Student: The target is a DUF192 domain-containing protein from a Candidatus Woesearchaeota archaeon.

Target sequence: MIFNKRTGKILSQKEKFCYGLFSQLKGLMFSKRKNLVFIFDRERNVSLHNWFVFFPIDVLFLDKEKRIIEIKIGLRPFEFYFAKKKAKYLVELGEQKSGLCQIGDILKW

Starting binder: PYEEAKRMVSIIFKDLEEAKRNGGDRRSLRRLFRRLAEEVSRVKDPVFRKHLKGFLRYLYFVLREEL

Predicted starting complex, target first:
């Protein structure tokens, strides 16, 4: 379960945690709408793809304090996104509830 | 055509995961991607074949940096 610390609102009730390179590369490919959390081994500039993801997603980029530092709303099927800032965590919202948070918010899970 | 592409992606990740576990260098990685490209070329749907080729090139760039 993922909440916004500032508002107490729930962004995700059920999500999958992706620790490994290949689970992160696979992401939501050939999947139903669901939410993922990517755990990186270090802060890094992330390139995202939506190849074989058949719905738009919202993506939250978090620093090591789980603070939202960058948001991509509505990444489309077969689209790429190149993050502008380094992130320690990435939240892919297949259920698209990014409206419940803003840059600077801290998430908890 | 969806199931064919899904199956091909599954094969790609299975082979790449095995290669990473077995400790590959750039030369062995290049050989693996050539074999995977041959398998992708046999995908019947031309739209998904094109996307799979592009995805395979993307994976090569990503994994090359990890080596």
């Amino acid at each position: 379960m993922i909440f916004n610390k500032r508002t107490g609102k729930i962004l995700s009730q059920k999500e999958k945690f992706c620790y490994g390179l290949f689970s992160q590369l696979k992401g939501l490919m050939f999947s139903k709408r669901k939410n993922l959390v990517f755990i990186f081994d270090r802060e890094r500039n992330v390139s995202l793809h939506n190849w074989f993801v058949f719905f738009p997603i919202d993506v939250l980029f978090l620093d090591k304090e789980k603070r939202i530092i960058e948001i991509k709303i509505g990444l489309r099927p077969f689209e790429f996104y190149f993050a502008k800032k380094k992130a320690k965590y990435l939240v892919e919202l297949g259920e698209q509830k990014s409206g419940l948070c803003q840059i600077g918010d801290i998430l908890k899970w | 055509p969806y199931e064919e592409a899904k199956r091909m992606v599954s094969i790609i990740f299975k082979d790449l995961e095995e290669a990473k576990r077995n400790g590959g260098d750039r030369r062995s990685l290049r050989r693996l991607f050539r074999r995977l490209a041959e398998e992708v070329s046999r995908v019947k749907d031309p739209v998904f074949r094109k996307h799979l080729k592009g995805f395979l090139r993307y994976l090569y760039f990503v994994l090359r940096e990890e080596l």

All structures and binding effects here are predicted, not measured.

What does the binder edit Leu16Gln do?

Tutor: The modelled interface deteriorates sharply. Leu16, in the binder's first helix, lies against the target's Phe22, and the mutant cannot be placed reliably. A polar amide is probably a poor substitute for leucine beside that aromatic ring.

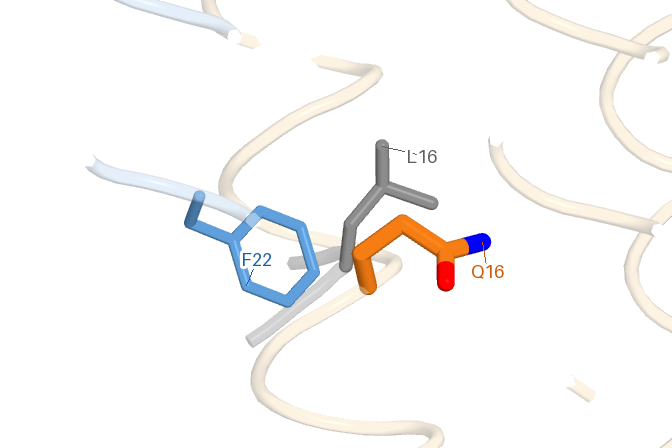
Leu16Gln beside the target's Phe22, with the old side chain gray, the new one orange and target residues blue. Only one of the repeated predictions is pictured each time, with dashes for its possible hydrogen bonds; the text follows the consensus of the predictions, so the two can differ.

Student: What about Leu63Tyr with Glu66Lys, in the third helix?

Tutor: The modelled interface deteriorates. Leu63 touches the target's Leu21 and Phe22, whereas tyrosine keeps only Phe22. Lys66 replaces a salt bridge to the target's Arg44 with a like charge, and the binder's Leu59 loses the target's Leu25. Repulsion or poorer packing could be responsible. The starting design remains the reference.

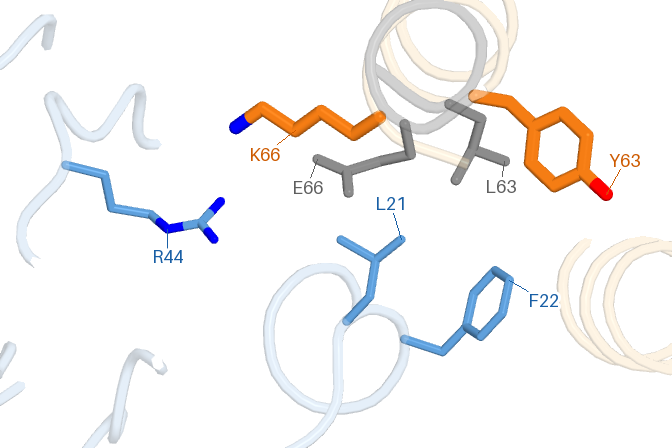
Leu63Tyr and Glu66Lys with the target's Leu21, Phe22 and Arg44.

Student: And Ala5Leu together with Glu17Asp?

Tutor: This mutant's modelled interface deteriorates badly. In the reference, Ala5 meets the target's Phe30 and Glu17 its Phe22, but the mutant has no trustworthy pose. Leucine may crowd its site, or aspartate may be too short; the two effects cannot be separated.

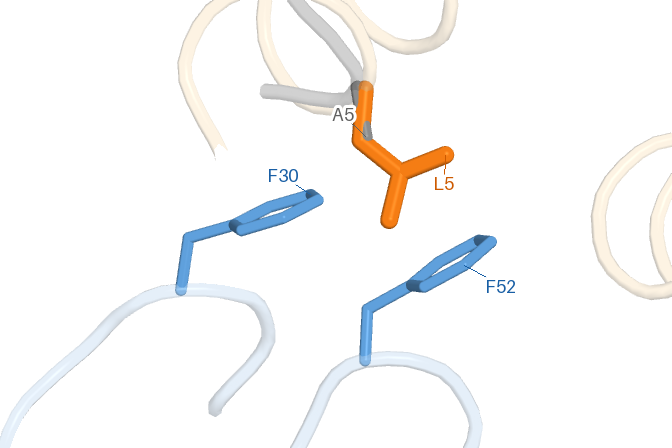
Ala5Leu near the target's Phe30 and Phe52.

Student: How does Leu59Glu fare?

Tutor: The modelled interface deteriorates. Leu59, in the third helix, rests against the target's Leu25, and with glutamate the binder's placement becomes uncertain. Burying a charge against a hydrophobic side chain is likely to be costly.

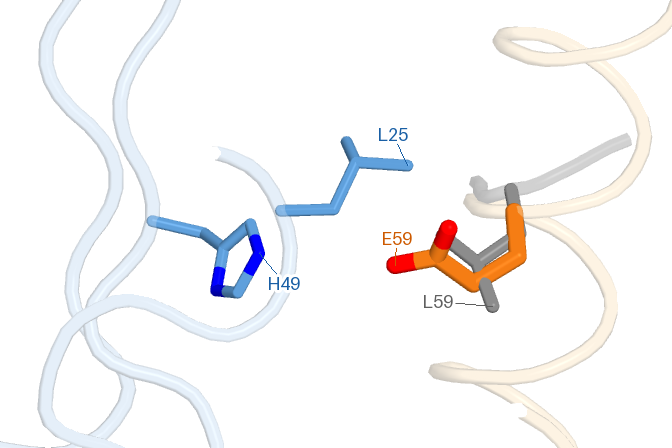
Leu59Glu with the target's Leu25 and His49.

Student: Suppose we combine Lys6Phe and Phe13Ile.

Tutor: With that pair, the modelled interface deteriorates. Lys6 lies along the target's Phe30, while Phe13 spans its Phe22, Leu25, Lys26 and Met29. The mutant has no dependable pose. Isoleucine may cover less than the ring does, but either edit could be responsible.

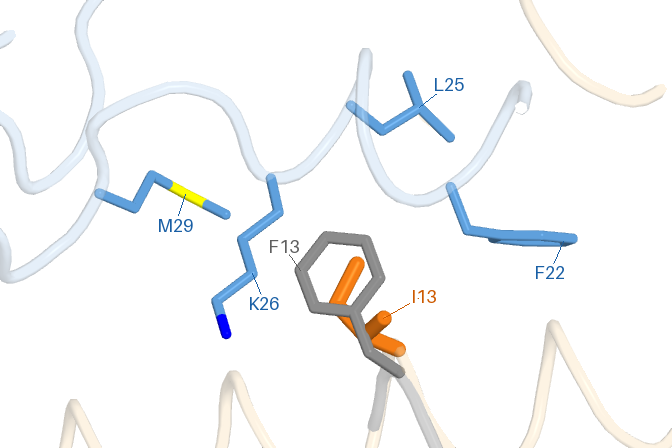
Phe13Ile with the target's Phe22, Leu25, Lys26 and Met29.

Student: What happens with Glu66Phe?

Tutor: The modelled interface is essentially unchanged. The salt bridge to the target's Arg44 gives way to a hydrophobic contact with its Leu21. Either the trade is even or this position matters little, and the reference keeps glutamate.

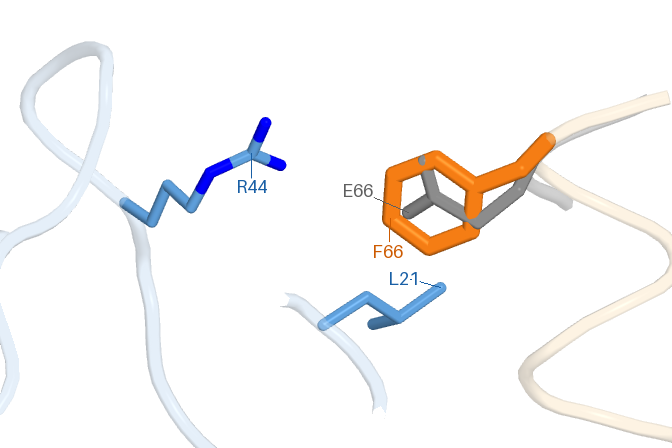
Glu66Phe with the target's Leu21 and Arg44.

Student: And Phe48Met, in the same helix?

Tutor: The modelled interface holds about steady. Phe48 leans on the target's Phe52, which methionine only grazes. Elsewhere, the binder's Phe55 picks up that ring and its Tyr58 hydrogen-bonds to the backbone of the target's Ser47, while its Val62 leaves the target's Leu25. The ring at 48 seems dispensable, but the edit is not kept.

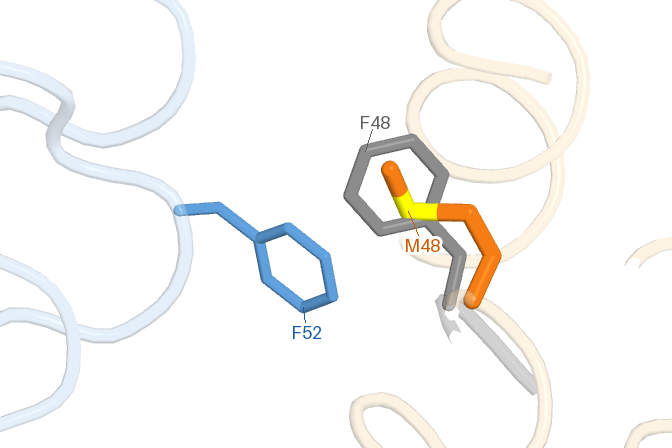
Phe48Met beside the target's Phe52.

Student: What about Phe48Asp?

Tutor: The modelled interface improves, and this mutant becomes the reference. Unlike phenylalanine, Asp48 makes no lasting target contact. The binder's Tyr2 and Ala5 move from the target's Phe30 to its Phe52, with Tyr2 also reaching its Phe78, while the binder's Val62 loses the target's Leu25. Perhaps a short, polar residue makes room for the binder's N-terminal end in a way methionine does not.

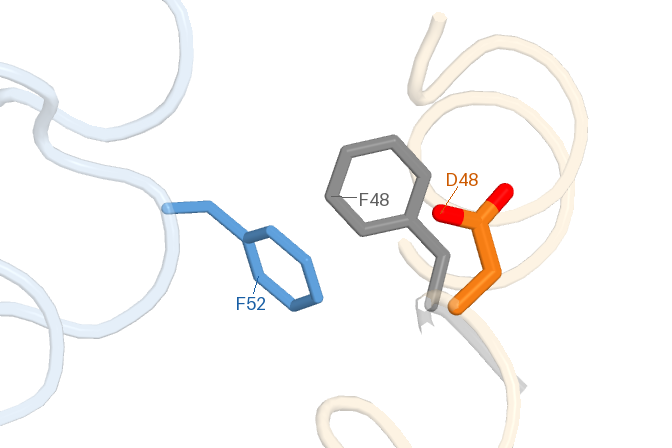
Phe48Asp beside the target's Phe52.

Student: With Asp48 in place, what does Glu66Val do?

Tutor: It leaves the modelled interface much as it is. Valine gives up the salt bridge to the target's Arg44 and finds no stable partner. Together with the phenylalanine result, this suggests the bridge contributes little. Glu66 stays.

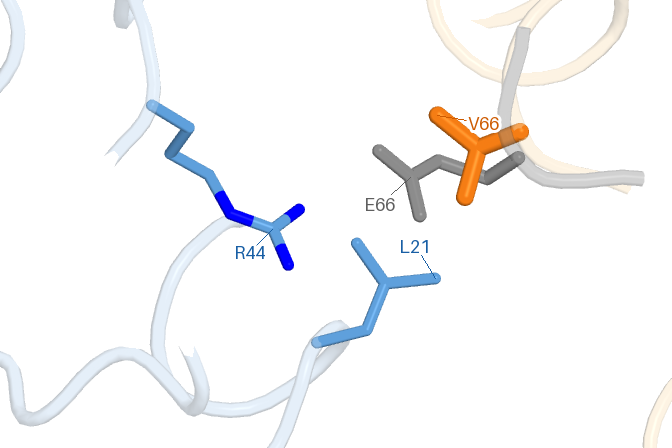
Glu66Val with the target's Leu21 and Arg44.

Student: How about Leu52Phe in the binder?

Tutor: The modelled interface deteriorates greatly. Both side chains touch the target's Phe52, but the surroundings shift. The binder's Tyr2 leaves the target's Phe52 and Phe78 and returns, with Ala5, to its Phe30. The binder's His51 also loses a backbone hydrogen bond to the target's Trp51. The bulkier ring may disrupt a fit that leucine allows.

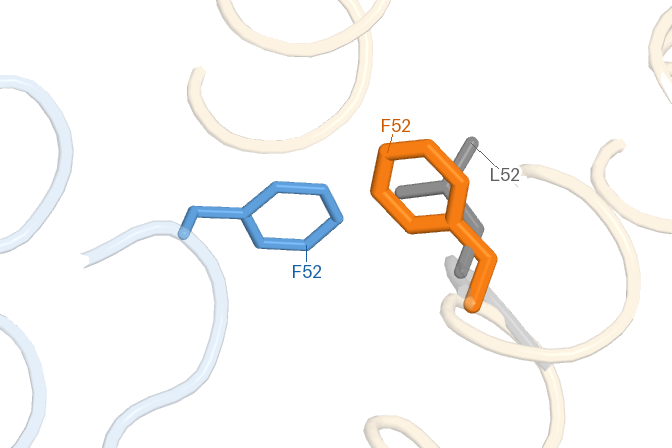
The binder's Leu52Phe beside the target's Phe52.

Student: And Leu59Tyr?

Tutor: Here the modelled interface deteriorates severely. Leucine's contact with the target's Leu25 gives way to an uncertain pose. Since glutamate also fares poorly, the site probably prefers a compact, wholly nonpolar side chain.

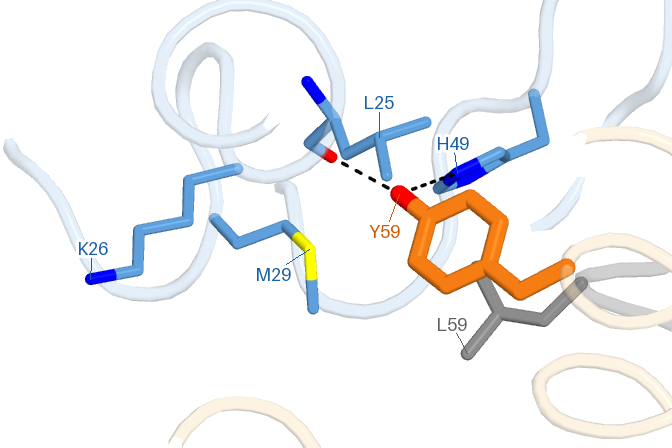
Leu59Tyr with the target's Leu25, Lys26, Met29 and His49.

Student: What comes of Val9Thr with Tyr58Phe?

Tutor: The modelled interface improves, so both edits enter the reference. Thr9, similar in shape to valine, retains the target's Met29, Phe30 and Phe52. Phe58 keeps tyrosine's contacts with the target's Ser47, Leu48, His49 and Phe80, but lacks the hydroxyl that bonds to the Ser47 backbone. The binder's Tyr2 also loses the target's Phe78. These contacts do not explain the gain, and neither edit can be credited alone.

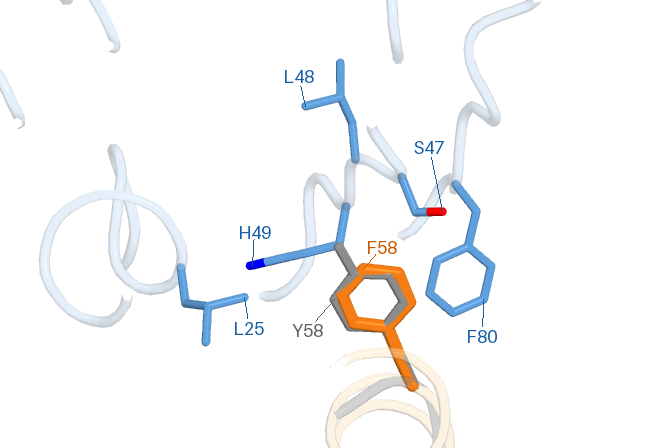
Tyr58Phe with the target's Leu25, Ser47, Leu48, His49 and Phe80.

Student: What does Glu17Leu do?

Tutor: The modelled interface deteriorates markedly. In the current reference, Glu17 both touches the target's Phe22 and forms a salt bridge with its Lys26. Leucine preserves only the ring contact, so the charge pair appears important. The earlier mutant containing aspartate hints that reach matters too, though it carries another edit.

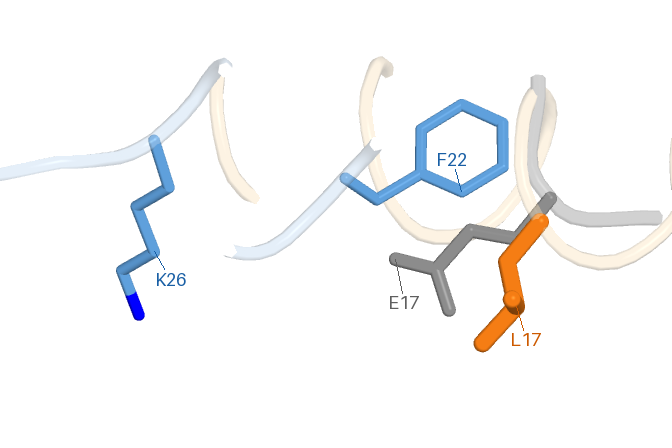
Glu17Leu with the target's Phe22 and Lys26.

Student: And Glu17Phe combined with Leu52Met?

Tutor: Again the modelled interface deteriorates by a wide margin. Phe17 keeps the target's Phe22 but cannot pair with its Lys26. Met52, like leucine, touches the target's Phe52. The binder's His51 gains packing against the target's Trp51, but Thr9 loses the target's Met29 and Phe52, and Phe13 loses its hold on the target's Phe22. The missing salt bridge is a plausible cause, although methionine may contribute.

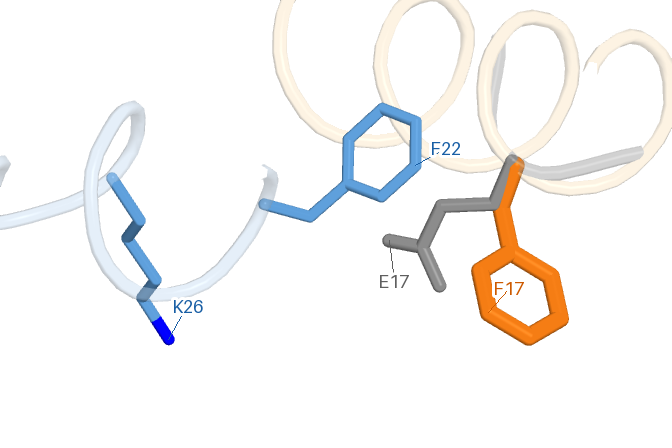
Glu17Phe with the target's Phe22 and Lys26.

Student: What about Gly54Ile, in the third helix?

Tutor: The modelled interface improves, making this mutant the reference. Glycine hardly reaches the target's Trp51 and Phe80, whereas isoleucine nestles against both. The binder's Tyr2 also regains the target's Phe78, and its Leu63 the target's Phe22. The likely benefit is filling a gap beside aromatic rings; replacing flexible glycine may also steady the helix.

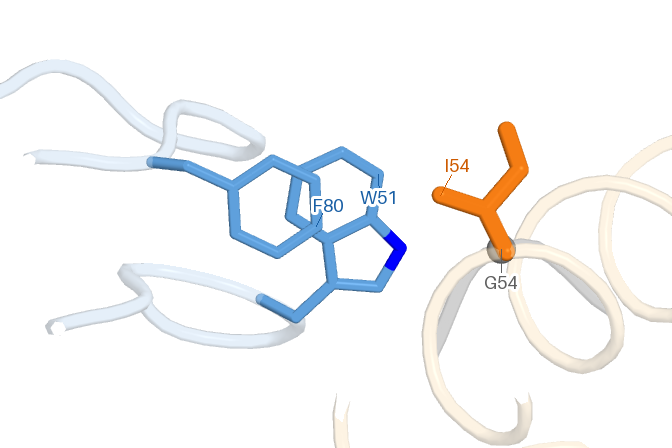
Gly54Ile with the target's Trp51 and Phe80.

Student: And Phe13Leu?

Tutor: The modelled interface deteriorates, so Phe13 stays. Of the target's Phe22, Leu25, Lys26 and Met29, leucine retains only Lys26. The binder's Ala5 gains the target's Phe30, but Tyr2, Thr9 and Glu17 lose their respective contacts with the target's Phe78, Phe52 and Lys26, the last being the salt bridge. A broad ring seems to anchor this helix, which also fits the earlier mutant containing isoleucine.

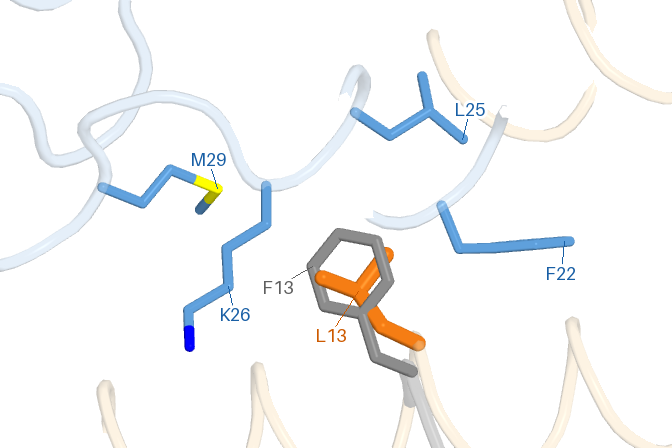
Phe13Leu with the target's Phe22, Leu25, Lys26 and Met29.

Student: Which design is best overall?

Tutor: The reference carrying Val9Thr, Phe48Asp, Gly54Ile and Tyr58Phe. Its modelled interface improves greatly over the start and is predicted with confidence.

Final binder: PYEEAKRMTSIIFKDLEEAKRNGGDRRSLRRLFRRLAEEVSRVKDPVDRKHLKIFLRFLYFVLREEL

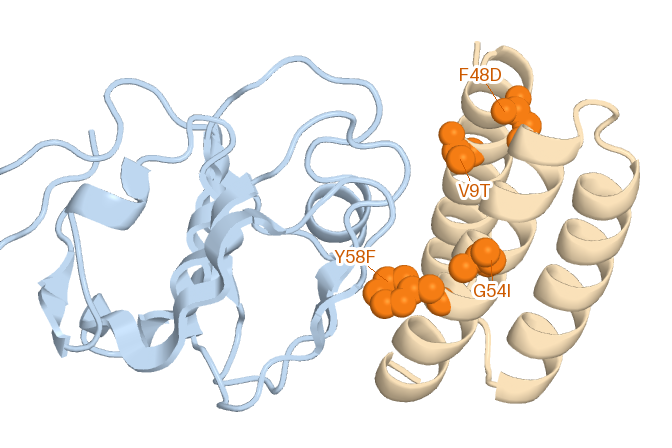
The final complex, with the target pale blue, the binder pale orange and side chains that differ from the start as orange spheres.

Student: So what does this target want from a binder?

Tutor: The predictions favor closely fitted hydrophobic side chains on the binder's first and third helices. Against the target helix bearing Phe22, Leu25 and Lys26, they favor a broad ring at binder position 13, leucine at 16 and 59, and glutamate at 17 to pair with Lys26.

Around the target's Trp51, Phe52 and Phe80, they favor leucine at binder position 52 and a space-filling isoleucine at 54. Aspartate at 48 is preferred to a large hydrophobic residue, perhaps because it lets the binder's Tyr2 settle in. Thr9 and Phe58 are supported only as a pair, and position 66 tolerates glutamate, phenylalanine or valine.

The predictions argue against shrinking the ring at 13, putting polar groups at 16 or 59, enlarging 52 or 59 to an aromatic residue, and removing the charge at 17.